# What does this patch of bacterial uL22 ask of a nanobody?

An arginine stands on an exposed loop of the target, and aromatic side chains of the binder crowd around it. The target is the bacterial large ribosomal subunit protein uL22, and the binder is a nanobody, a single antibody domain that reaches out with three loops called CDR1, CDR2 and CDR3.

Target sequence: MEFTAKQNNIRVSPQKLRLLVDLVRGKNVQKAIDEMHFSTKKLSKTVEKLLKSAVNNASQSRGVNLDNLYVKRAFVGKGPTMKRFMTRARGGASNILKRSSHITVILDEKQ

Starting nanobody sequence: EVQLVESGGGLVQAGGSLRLSCVASGIIYSSNNLAWYRQPPGNERDWVATIWGRFRFYADSVKGRFTVSRDNAKNTLYLQMNSLEPEDTATYYCWDDDRKIWGQGTLVTVSS

Predicted structure:
């Protein structure tokens, strides 16, 4: 039985977020949460919270052994890109792109 | 054979507090996944809270009001219930997910 958690519109580029997501894929969920918890990176808190949310969804189901949950799938989708406008001192203008991401984690029980 | 026995239920006025206990016999102190469920009169048994290792999870309807805890030395699971509402009226059951056993239940009645 799979347990899913998603978060949309995270204000970080998909490439940056994928680096963290790749670290948790395939791992036991308690170990993945611990690694994110003790990491000094700001994005690790986001991933930790999402993993906890997926475990919370699983904890509502009777008969699921939470100790055997692992991160079966974890992936990052591209979210909306926002254009920010910035006036330069010499009368020119420049555009700053603000990217966003969607993250999904799917837990499953190992046998 | 492991048995779970709940206690601490009773009649309480809205806004009041109760602390439920679930005492286990045997070797339940090795269980890592324990939970509280409740069954309102005439309704299905609903999940309330889970304790899993260092983590605590709560149903949205009780979050901020209920606290689950355990004392491994006493083989006891607790549910502290604060700010009780009439909708919290139910028979409360403890559940050991590792052993797949229920307690017998303790009735909580919250009057307005």
């Amino acid at each position: 039985m799979e347990f899913t958690a998603k978060q949309n519109n995270i204000r970080v580029s998909p490439q940056k977020l994928r680096l963290l997501v790749d670290l948790v894929r395939g791992k036991n969920v308690q170990k993945a949460i611990d690694e994110m918890h003790f990491s000094t990176k700001k994005l690790s808190k986001t991933v930790e919270k999402l993993l906890k949310s997926a475990v919370n969804n699983a904890s509502q189901s009777r008969g699921v052994n939470l100790d055997n949950l692992y991160v079966k799938r974890a992936f990052v989708g591209k979210g909306p890109t926002m254009k920010r406008f910035m006036t330069r001192a010499r009368g020119g203008a420049s555009n700053i792109l603000k990217r966003s991401s969607h993250i999904t984690v799917i837990l499953d029980e190992k046998q | 054979e492991v048995q779970l026995v709940e206690s601490g239920g009773g009649l309480v006025q809205a806004g009041g507090s109760l602390r439920l206990s679930c005492v286990a016999s045997g070797i339940i102190y090795s269980s890592n996944n324990l939970a509280w469920y409740r069954q309102p009169p005439g309704n299905e048994r609903d999940w309330v809270a889970t304790i899993w290792g260092r983590f605590r999870f709560y149903a949205d309807s009780v979050k901020g009001r209920f606290t689950v805890s355990r004392d491994n030395a006493k083989n006891t699971l607790y549910l502290q219930m604060n700010s009780l509402e009439p909708e919290d009226t139910a028979t409360y059951y403890c559940w050991d997910d590792d052993r797949k056993i229920w307690g017998q239940g303790t009735l909580v009645t919250v009057s307005s």

Numbering runs sequentially along each chain shown, not by an antibody scheme. The arginine is target Arg62, and binder residues Trp95, Tyr37 and Trp102 pack against it. Next to it, the target loop from Ser61 to Asn65 exposes backbone that can hydrogen bond. Beyond lie helices with a greasy strip (Ile33, Val55, Leu66) and two acids, Asp34 and Asp67.

None of this comes from the bench: the structures and the shifts in binding are all computed, and whether any of these designs really binds is unknown. Each candidate is compared with the parent sequence, the best design so far, and its mutations are carried forward only if it is predicted to bind better.

## 1. Aspartate in place of Phe57

Q: Phe57 sits in CDR2 of the parent sequence and packs against target Val55, Asn56 and Ser59. Should I expect aspartate in place of Phe57 to boost binding?

A: No, expect a large decline. The parent sequence stays as it was. The model is too unsure of this complex to show what Asp57 touches. A likely reason is that a small, charged side chain cannot replace the broad, greasy surface of phenylalanine.

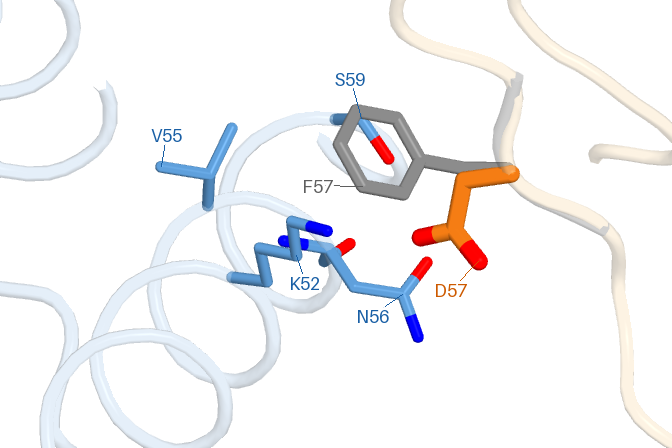
Aspartate in place of Phe57, laid onto the earlier design's pose, with the old side chain gray, the new one orange, and target residues Lys52, Val55, Asn56 and Ser59 blue. In every panel, a dashed line is a polar contact in that particular model; a bond that most other predictions lack is treated as absent in the text.

## 2. Threonine in place of Asn32, glutamine in place of Arg54

Q: Asn32 in CDR1 hydrogen bonds to target Asp67 and packs on it, while Arg54 in CDR2 forms a salt bridge with target Asp34. Is the variant with threonine in place of Asn32 and glutamine in place of Arg54 predicted to strengthen or weaken binding to the target?

A: Predicted to weaken it, so neither mutation is kept. The new contacts cannot be read with confidence. Glutamine has no charge to offer Asp34, which may contribute, but the two mutations came together and their effects cannot be separated.

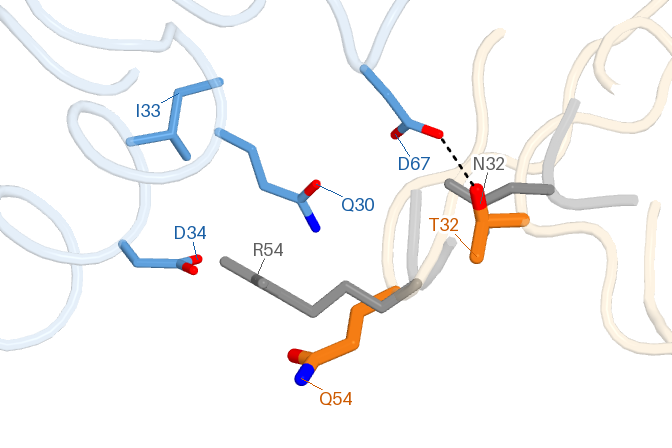
Threonine in place of Asn32 and glutamine in place of Arg54, with target residues Gln30, Ile33, Asp34 and Asp67.

## 3. Tyrosine in place of Trp52 and of Phe55

Q: Both residues belong to CDR2. Trp52 packs on target Gln30, Val55 and Leu66 and hydrogen bonds to Asp67; Phe55 packs on target Ile33 and Lys52. Could you kindly advise me whether tyrosine at both positions weakens or strengthens the grip of this binder on the target?

A: It is predicted to weaken it, and by a wide margin. The parent sequence is unchanged. No dependable contacts emerge for either tyrosine. Both remain aromatic, so perhaps the loss of tryptophan's larger surface or the added polarity at position 55 matters; this candidate cannot say which.

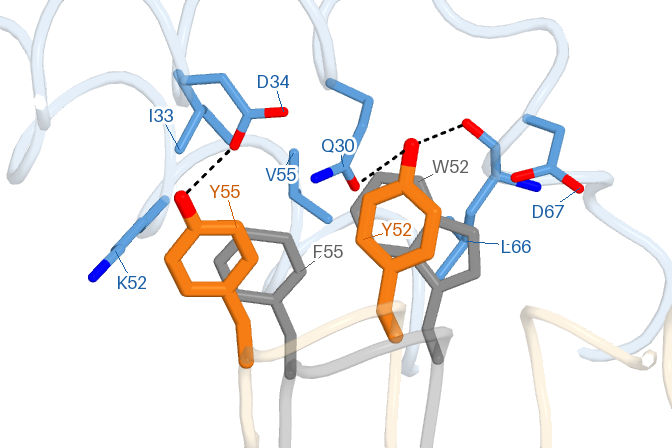
Tyrosine in place of Trp52 and Phe55, with target residues Gln30, Ile33, Asp34, Lys52, Val55, Leu66 and Asp67.

## 4. Arginine in place of Thr50, tyrosine in place of Asp97

Q: Thr50 in CDR2 packs on target Ser59. Asp97 in CDR3 packs on target Gly63 and hydrogen bonds to its backbone. Should I expect arginine in place of Thr50 and tyrosine in place of Asp97 to boost binding?

A: No, expect no real change, and the parent sequence stands. Arg50 is modelled hydrogen bonding to the backbone of Ser59 and Val64 and packing on Ser59 and Leu66, while Tyr97 packs on Arg62. Against that, Asp97's contacts with Gly63 go, as do the Asn32 hydrogen bond to Asp67 and the Asn33 packing on Leu66. Gains and losses may roughly cancel.

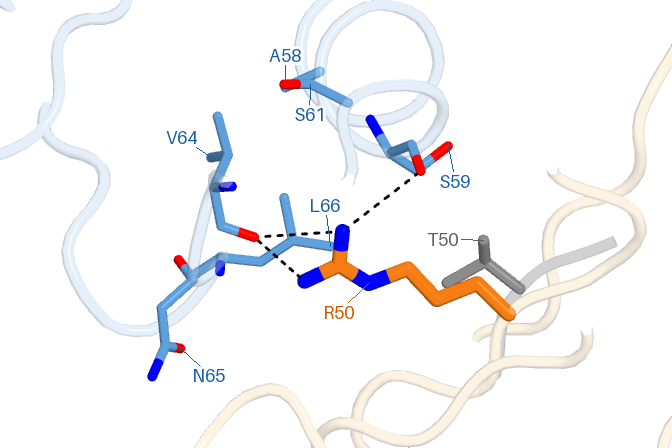
Arginine in place of Thr50, with target residues Ala58, Ser59, Ser61, Val64, Asn65 and Leu66.

## 5. Serine in place of Thr50, asparagine in place of Arg54

Q: In the parent sequence, Thr50 packs on target Ser59 and Arg54 holds its salt bridge with target Asp34. Is the variant with serine in place of Thr50 and asparagine in place of Arg54 predicted to strengthen or weaken binding to the target?

A: Predicted to weaken it greatly, so both mutations are dropped. The model does not settle on contacts for the new residues. Asparagine is shorter than arginine and uncharged, so losing the pairing with Asp34 is a plausible cause, though serine's share is unknown.

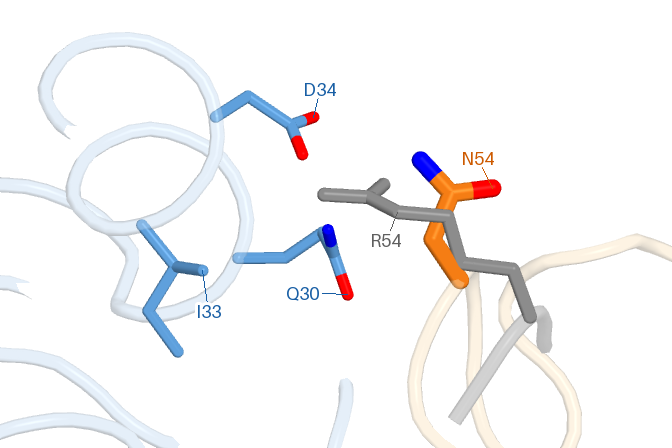
Asparagine in place of Arg54, with target residues Gln30, Ile33 and Asp34.

## 6. Glutamate in place of Asn32

Q: Asn32 of CDR1 hydrogen bonds to target Asp67 and packs on it. Could you kindly advise me whether glutamate in place of Asn32 weakens or strengthens the grip of this binder on the target?

A: It is expected to weaken it, and the parent sequence keeps Asn32. The modelled contacts of Glu32 are too uncertain to describe. The simplest inference is repulsion: glutamate brings a negative charge towards an aspartate.

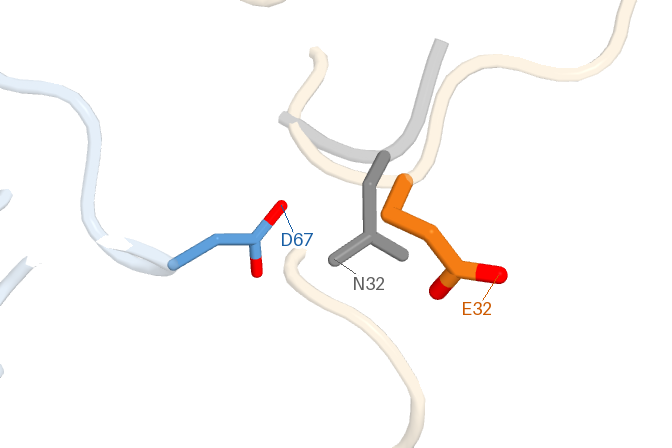
Glutamate in place of Asn32, with target residue Asp67.

## 7. Glutamine in place of Trp95

Q: Trp95 of CDR3 is one of the aromatics packed on target Arg62. Should I expect glutamine in place of Trp95 to boost binding?

A: No, expect a large decline, with Trp95 retained. Nothing reliable can be said about where Gln95 settles. Glutamine lacks the wide aromatic face that tryptophan lays against the arginine, which probably accounts for much of the predicted loss.

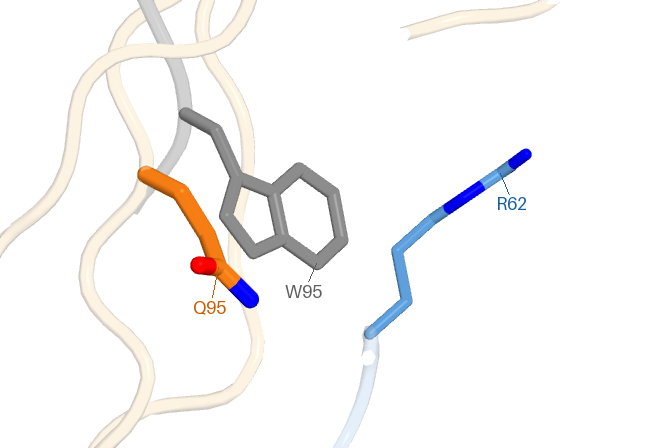
Glutamine in place of Trp95, with target residue Arg62.

## 8. Asparagine in place of Arg54, threonine in place of Lys100

Q: Arg54 forms a salt bridge with target Asp34, and Lys100 in CDR3 hydrogen bonds to the backbone of target Gly63. Is the variant with asparagine in place of Arg54 and threonine in place of Lys100 predicted to strengthen or weaken binding to the target?

A: Predicted to weaken it by a large margin; neither mutation goes forward. The new contacts remain unresolved. Two long, positively charged side chains give way to short neutral ones, which may cost contacts at both ends of the site, but the candidate does not show which loss matters more.

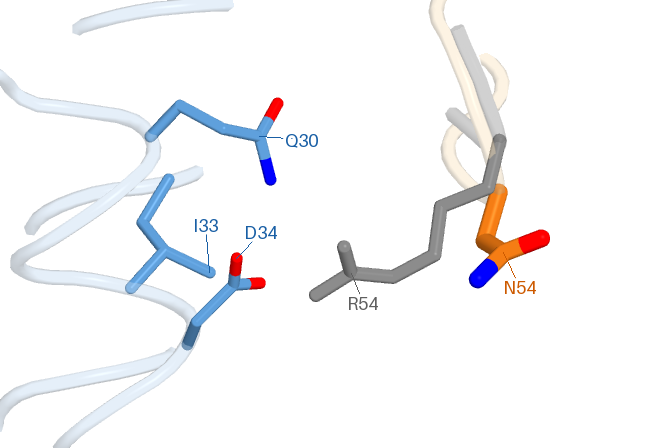
Asparagine in place of Arg54, with target residues Gln30, Ile33 and Asp34.

## 9. Histidine in place of Phe55, asparagine in place of Lys100

Q: Phe55 packs on target Ile33 and Lys52, and Lys100 hydrogen bonds to the backbone of target Gly63. Could you kindly advise me whether histidine in place of Phe55 together with asparagine in place of Lys100 weakens or strengthens the grip of this binder on the target?

A: The prediction is that it weakens it, so the parent sequence holds. The model gives no trustworthy view of either new side chain. Histidine is more polar than phenylalanine and so perhaps less suited to packing on Ile33, but asparagine could equally be responsible.

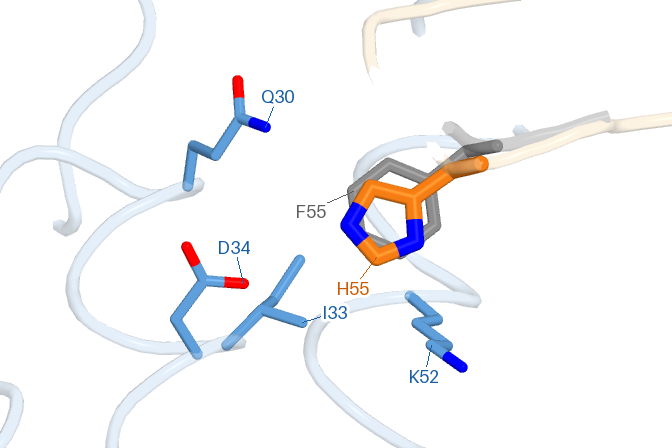
Histidine in place of Phe55, with target residues Gln30, Ile33, Asp34 and Lys52.

## 10. Tyrosine in place of Asn32, threonine in place of Asn33

Q: These neighbors in CDR1 do different jobs. Asn32 hydrogen bonds to target Asp67 and packs on it; Asn33 hydrogen bonds to the backbone of target Val64 and packs on Leu66. Should I expect tyrosine in place of Asn32 and threonine in place of Asn33 to boost binding?

A: No, expect a marked decline, and both asparagines stay. The contacts of the replacements are not clear enough to report. Both lose an amide side chain that was hydrogen bonding to the target, a possible cause that this pairing cannot pin to one position.

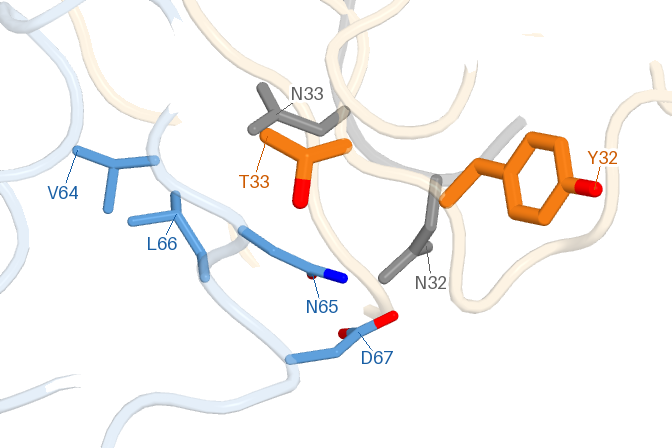
Tyrosine in place of Asn32 and threonine in place of Asn33, with target residues Val64, Asn65, Leu66 and Asp67.

## 11. Alanine in place of Asn33, asparagine in place of Lys100

Q: Asn33 hydrogen bonds to the backbone of target Val64 and packs on Leu66, and Lys100 hydrogen bonds to the backbone of target Gly63. Is the variant with alanine in place of Asn33 and asparagine in place of Lys100 predicted to strengthen or weaken binding to the target?

A: Predicted to weaken it severely, leaving the parent sequence in place. The model cannot place the new side chains with any assurance. Alanine's side chain cannot hydrogen bond, so the link to Val64 is presumably lost, but asparagine at 100 may also contribute.

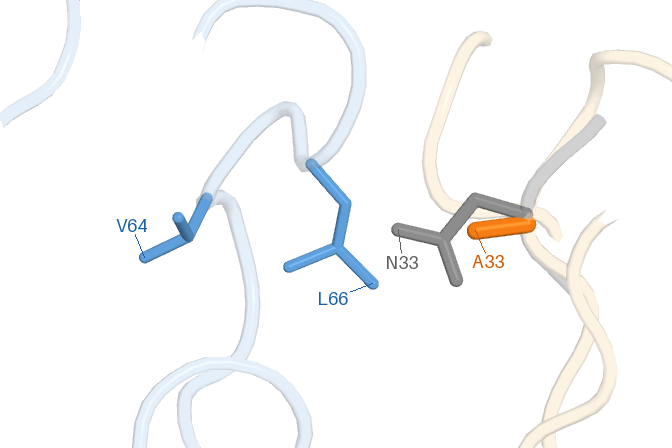
Alanine in place of Asn33, laid onto the earlier design's pose, with target residues Val64 and Leu66.

## 12. Glutamine in place of Asp97

Q: Asp97 of CDR3 packs on target Gly63 and hydrogen bonds to its backbone. Could you kindly advise me whether glutamine in place of Asp97 weakens or strengthens the grip of this binder on the target?

A: It is predicted to strengthen it, and by a large margin. Gln97 joins the parent sequence. It is modelled hydrogen bonding to the backbone of both Arg62 and Val64, in place of the contacts with Gly63. A longer, neutral amide seems better suited to this stretch of exposed backbone.

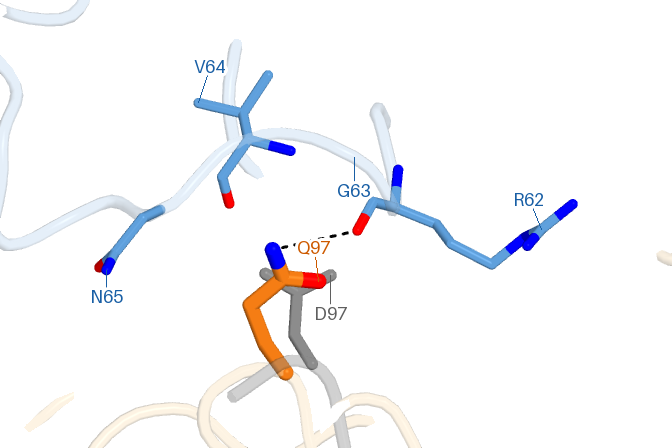
Glutamine in place of Asp97, with target residues Arg62, Gly63, Val64 and Asn65.

## 13. Arginine in place of Gly53, glutamine in place of Asp98

Q: Gly53 in CDR2 has no lasting contact with the target, while Asp98 in CDR3 lies near target Asp67, which carries the same charge. Should I expect arginine in place of Gly53 and glutamine in place of Asp98 to boost binding?

A: Yes, a boost is likely, and both mutations enter the parent sequence. Arg53 is modelled packing on and hydrogen bonding to Gln30, with a salt bridge to Asp67; Gln98 makes no lasting contact. Elsewhere, Trp95 gains a hydrogen bond to the backbone of Arg62, and Gln97 packs on Asn65. Better charge balance near Asp67 is a reasonable explanation, but the two mutations cannot be credited separately.

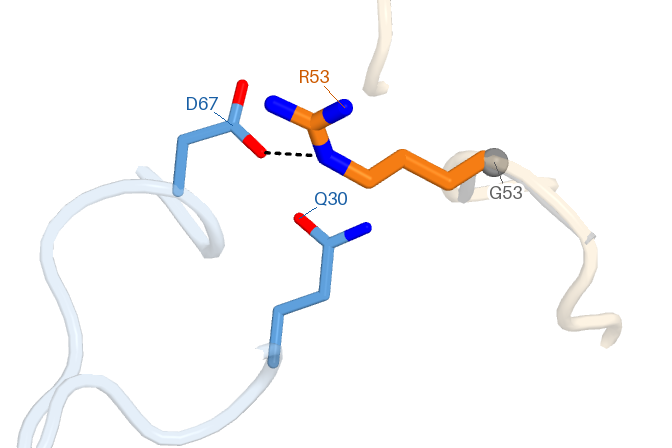
Arginine in place of Gly53, with target residues Gln30 and Asp67.

## 14. Isoleucine in place of Arg53

Q: Arg53 now packs on and hydrogen bonds to target Gln30 and forms a salt bridge with target Asp67. Is the isoleucine in place of Arg53 variant predicted to strengthen or weaken binding to the target?

A: Neither; predicted binding stays about the same, and Arg53 is kept. Ile53 still packs on Gln30 but loses the polar contacts. Asn32 now packs on Asp67 and Trp52 on Val29, which may compensate. The salt bridge at position 53 therefore does not look essential.

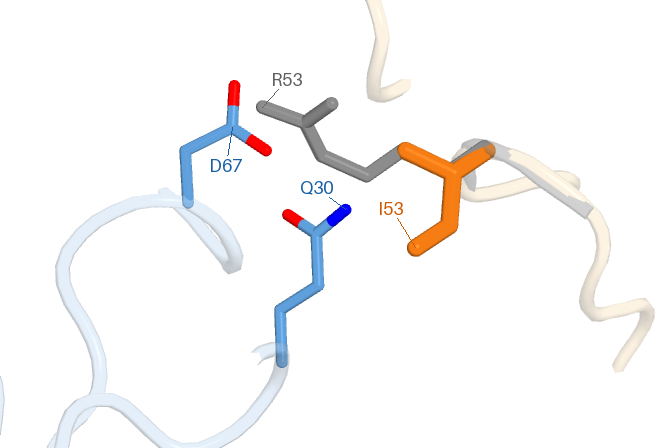
Isoleucine in place of Arg53, with target residues Gln30 and Asp67.

## 15. Arginine in place of Asn32

Q: Asn32 hydrogen bonds to target Asp67. Could you kindly advise me whether arginine in place of Asn32 weakens or strengthens the grip of this binder on the target?

A: Neither, by prediction; the grip is essentially unchanged and the parent sequence keeps Asn32. Arg32 is modelled in a salt bridge with Asp67, so one polar contact replaces another. Since Arg53 already pairs with that acid, a second positive charge may add little.

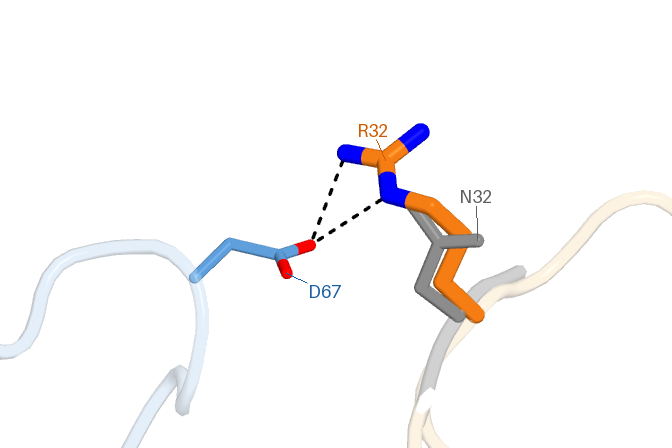
Arginine in place of Asn32, with target residue Asp67.

## 16. Glutamine in place of Asn33

Q: In the current parent sequence, Asn33 packs on target Leu66. Should I expect glutamine in place of Asn33 to boost binding?

A: Yes, a boost is predicted, and Gln33 joins the parent sequence. It keeps the packing on Leu66 and is modelled hydrogen bonding to the backbone of Val64 and Leu66. Nearby, Gln97 now packs on Gly63 and hydrogen bonds to its backbone, giving up its hydrogen bond to Val64 and its packing on Asn65; Trp95 loses its hydrogen bond to Arg62. The longer amide probably earns its place through the added backbone contacts.

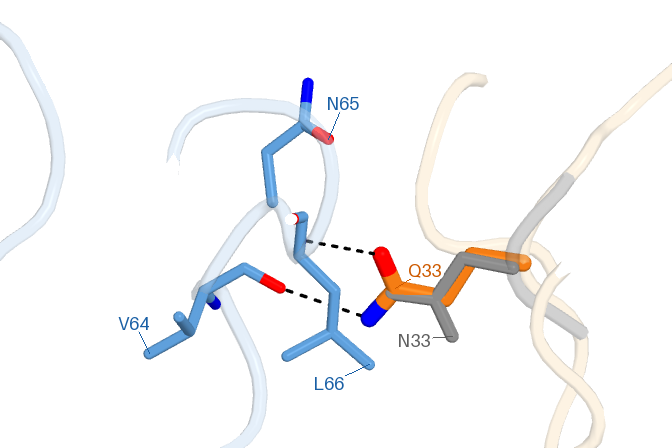
Glutamine in place of Asn33, with target residues Val64, Asn65 and Leu66.

## 17. Arginine in place of Asn32, beside Gln33

Q: With Gln33 next door, Asn32 makes only marginal contact with target Asp67. Is the arginine in place of Asn32 variant predicted to strengthen or weaken binding to the target?

A: Neither; predicted binding is about level, and Asn32 remains. Arg32 finds no stable partner on the target in this model. Little is lost and little gained, which fits a position that contributes weakly here.

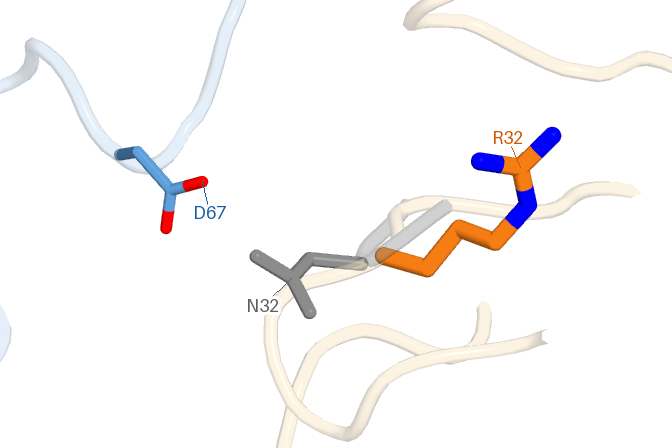
Arginine in place of Asn32 in the parent sequence carrying Gln33, with target residue Asp67.

## 18. Proline in place of Phe57

Q: Phe57 now packs on target Lys52, Val55 and Asn56. Could you kindly advise me whether proline in place of Phe57 weakens or strengthens the grip of this binder on the target?

A: It is predicted to weaken it, so Phe57 stays. Pro57 is modelled packing on Asn56 and Ser59, without the contacts to Lys52 and Val55. Proline is greasy but smaller and not aromatic, so it probably covers too little of the surface.

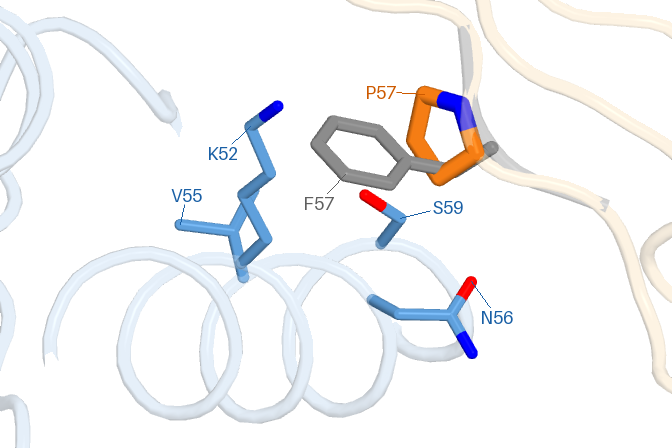
Proline in place of Phe57, with target residues Lys52, Val55, Asn56 and Ser59.

## 19. Lysine in place of Arg53

Q: Arg53 packs on and hydrogen bonds to target Gln30 and pairs with target Asp67. Should I expect lysine in place of Arg53 to boost binding?

A: No, expect no change, and Arg53 is retained. Lys53 is modelled with the same set of contacts. Both side chains are long and positively charged, so it is unsurprising that one can stand in for the other.

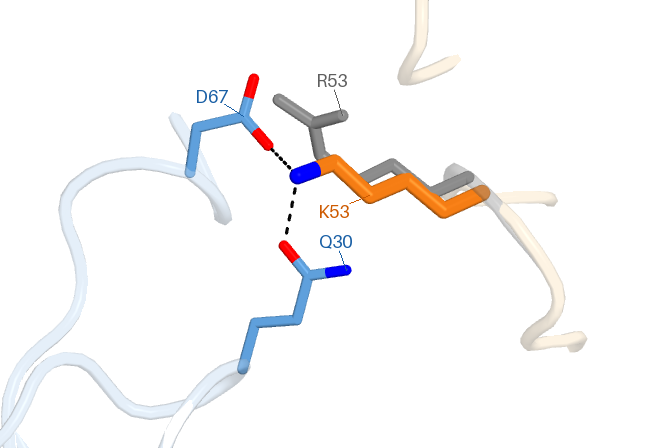
Lysine in place of Arg53, with target residues Gln30 and Asp67.

## The best design overall

The best design carries Gln33, Arg53, Gln97 and Gln98, and its binding is predicted to be far better than the starting nanobody's.

Final nanobody sequence: EVQLVESGGGLVQAGGSLRLSCVASGIIYSSNQLAWYRQPPGNERDWVATIWRRFRFYADSVKGRFTVSRDNAKNTLYLQMNSLEPEDTATYYCWDQQRKIWGQGTLVTVSS

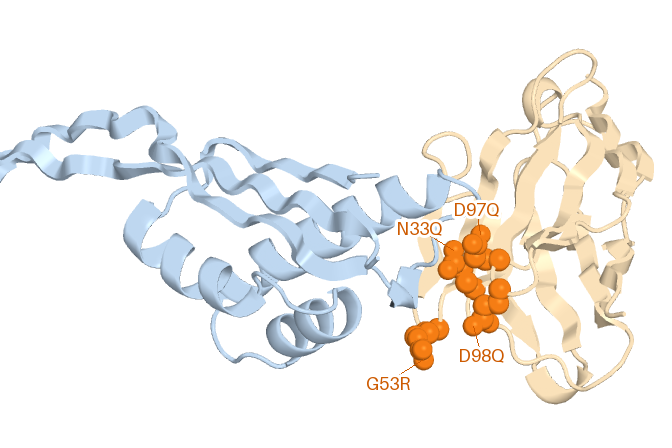
The whole final complex, with the target pale blue, the binder pale orange, and the side chains that differ from the start shown as orange spheres.

## What this target wants from a binder

The predictions favor an aromatic anchor at each end of the site. Around target Arg62, Trp95 matters most clearly, since replacing it alone brings a large predicted loss; Tyr37 and Trp102 pack there too but were never varied. On the helices, position 57 wants a broad aromatic side chain, as both aspartate and proline are predicted to weaken binding. Trp52 and Phe55 probably belong to the same greasy surface, though each was changed only alongside another residue.

Along the loop from Arg62 to Leu66, the predictions favor neutral side chains long enough to hydrogen bond with exposed backbone. Glutamine does well at both 97 and 33, each tested alone. Lys100 may help in the same region, but its replacements always came with a second mutation.

Near the acids, positive or neutral is safer than negative. Glutamate at 32 is predicted to hurt, while arginine there makes no difference. Position 53 is forgiving: arginine, lysine and isoleucine all come out about level. Arg54 facing Asp34 looks worth keeping, with the caution that it was never changed alone. Removing Asp98 from the neighborhood of Asp67 may have helped, but that mutation arrived together with Arg53.

What to avoid, then, is added negative charge beside Asp67, and small or polar replacements where an aromatic side chain covers the surface.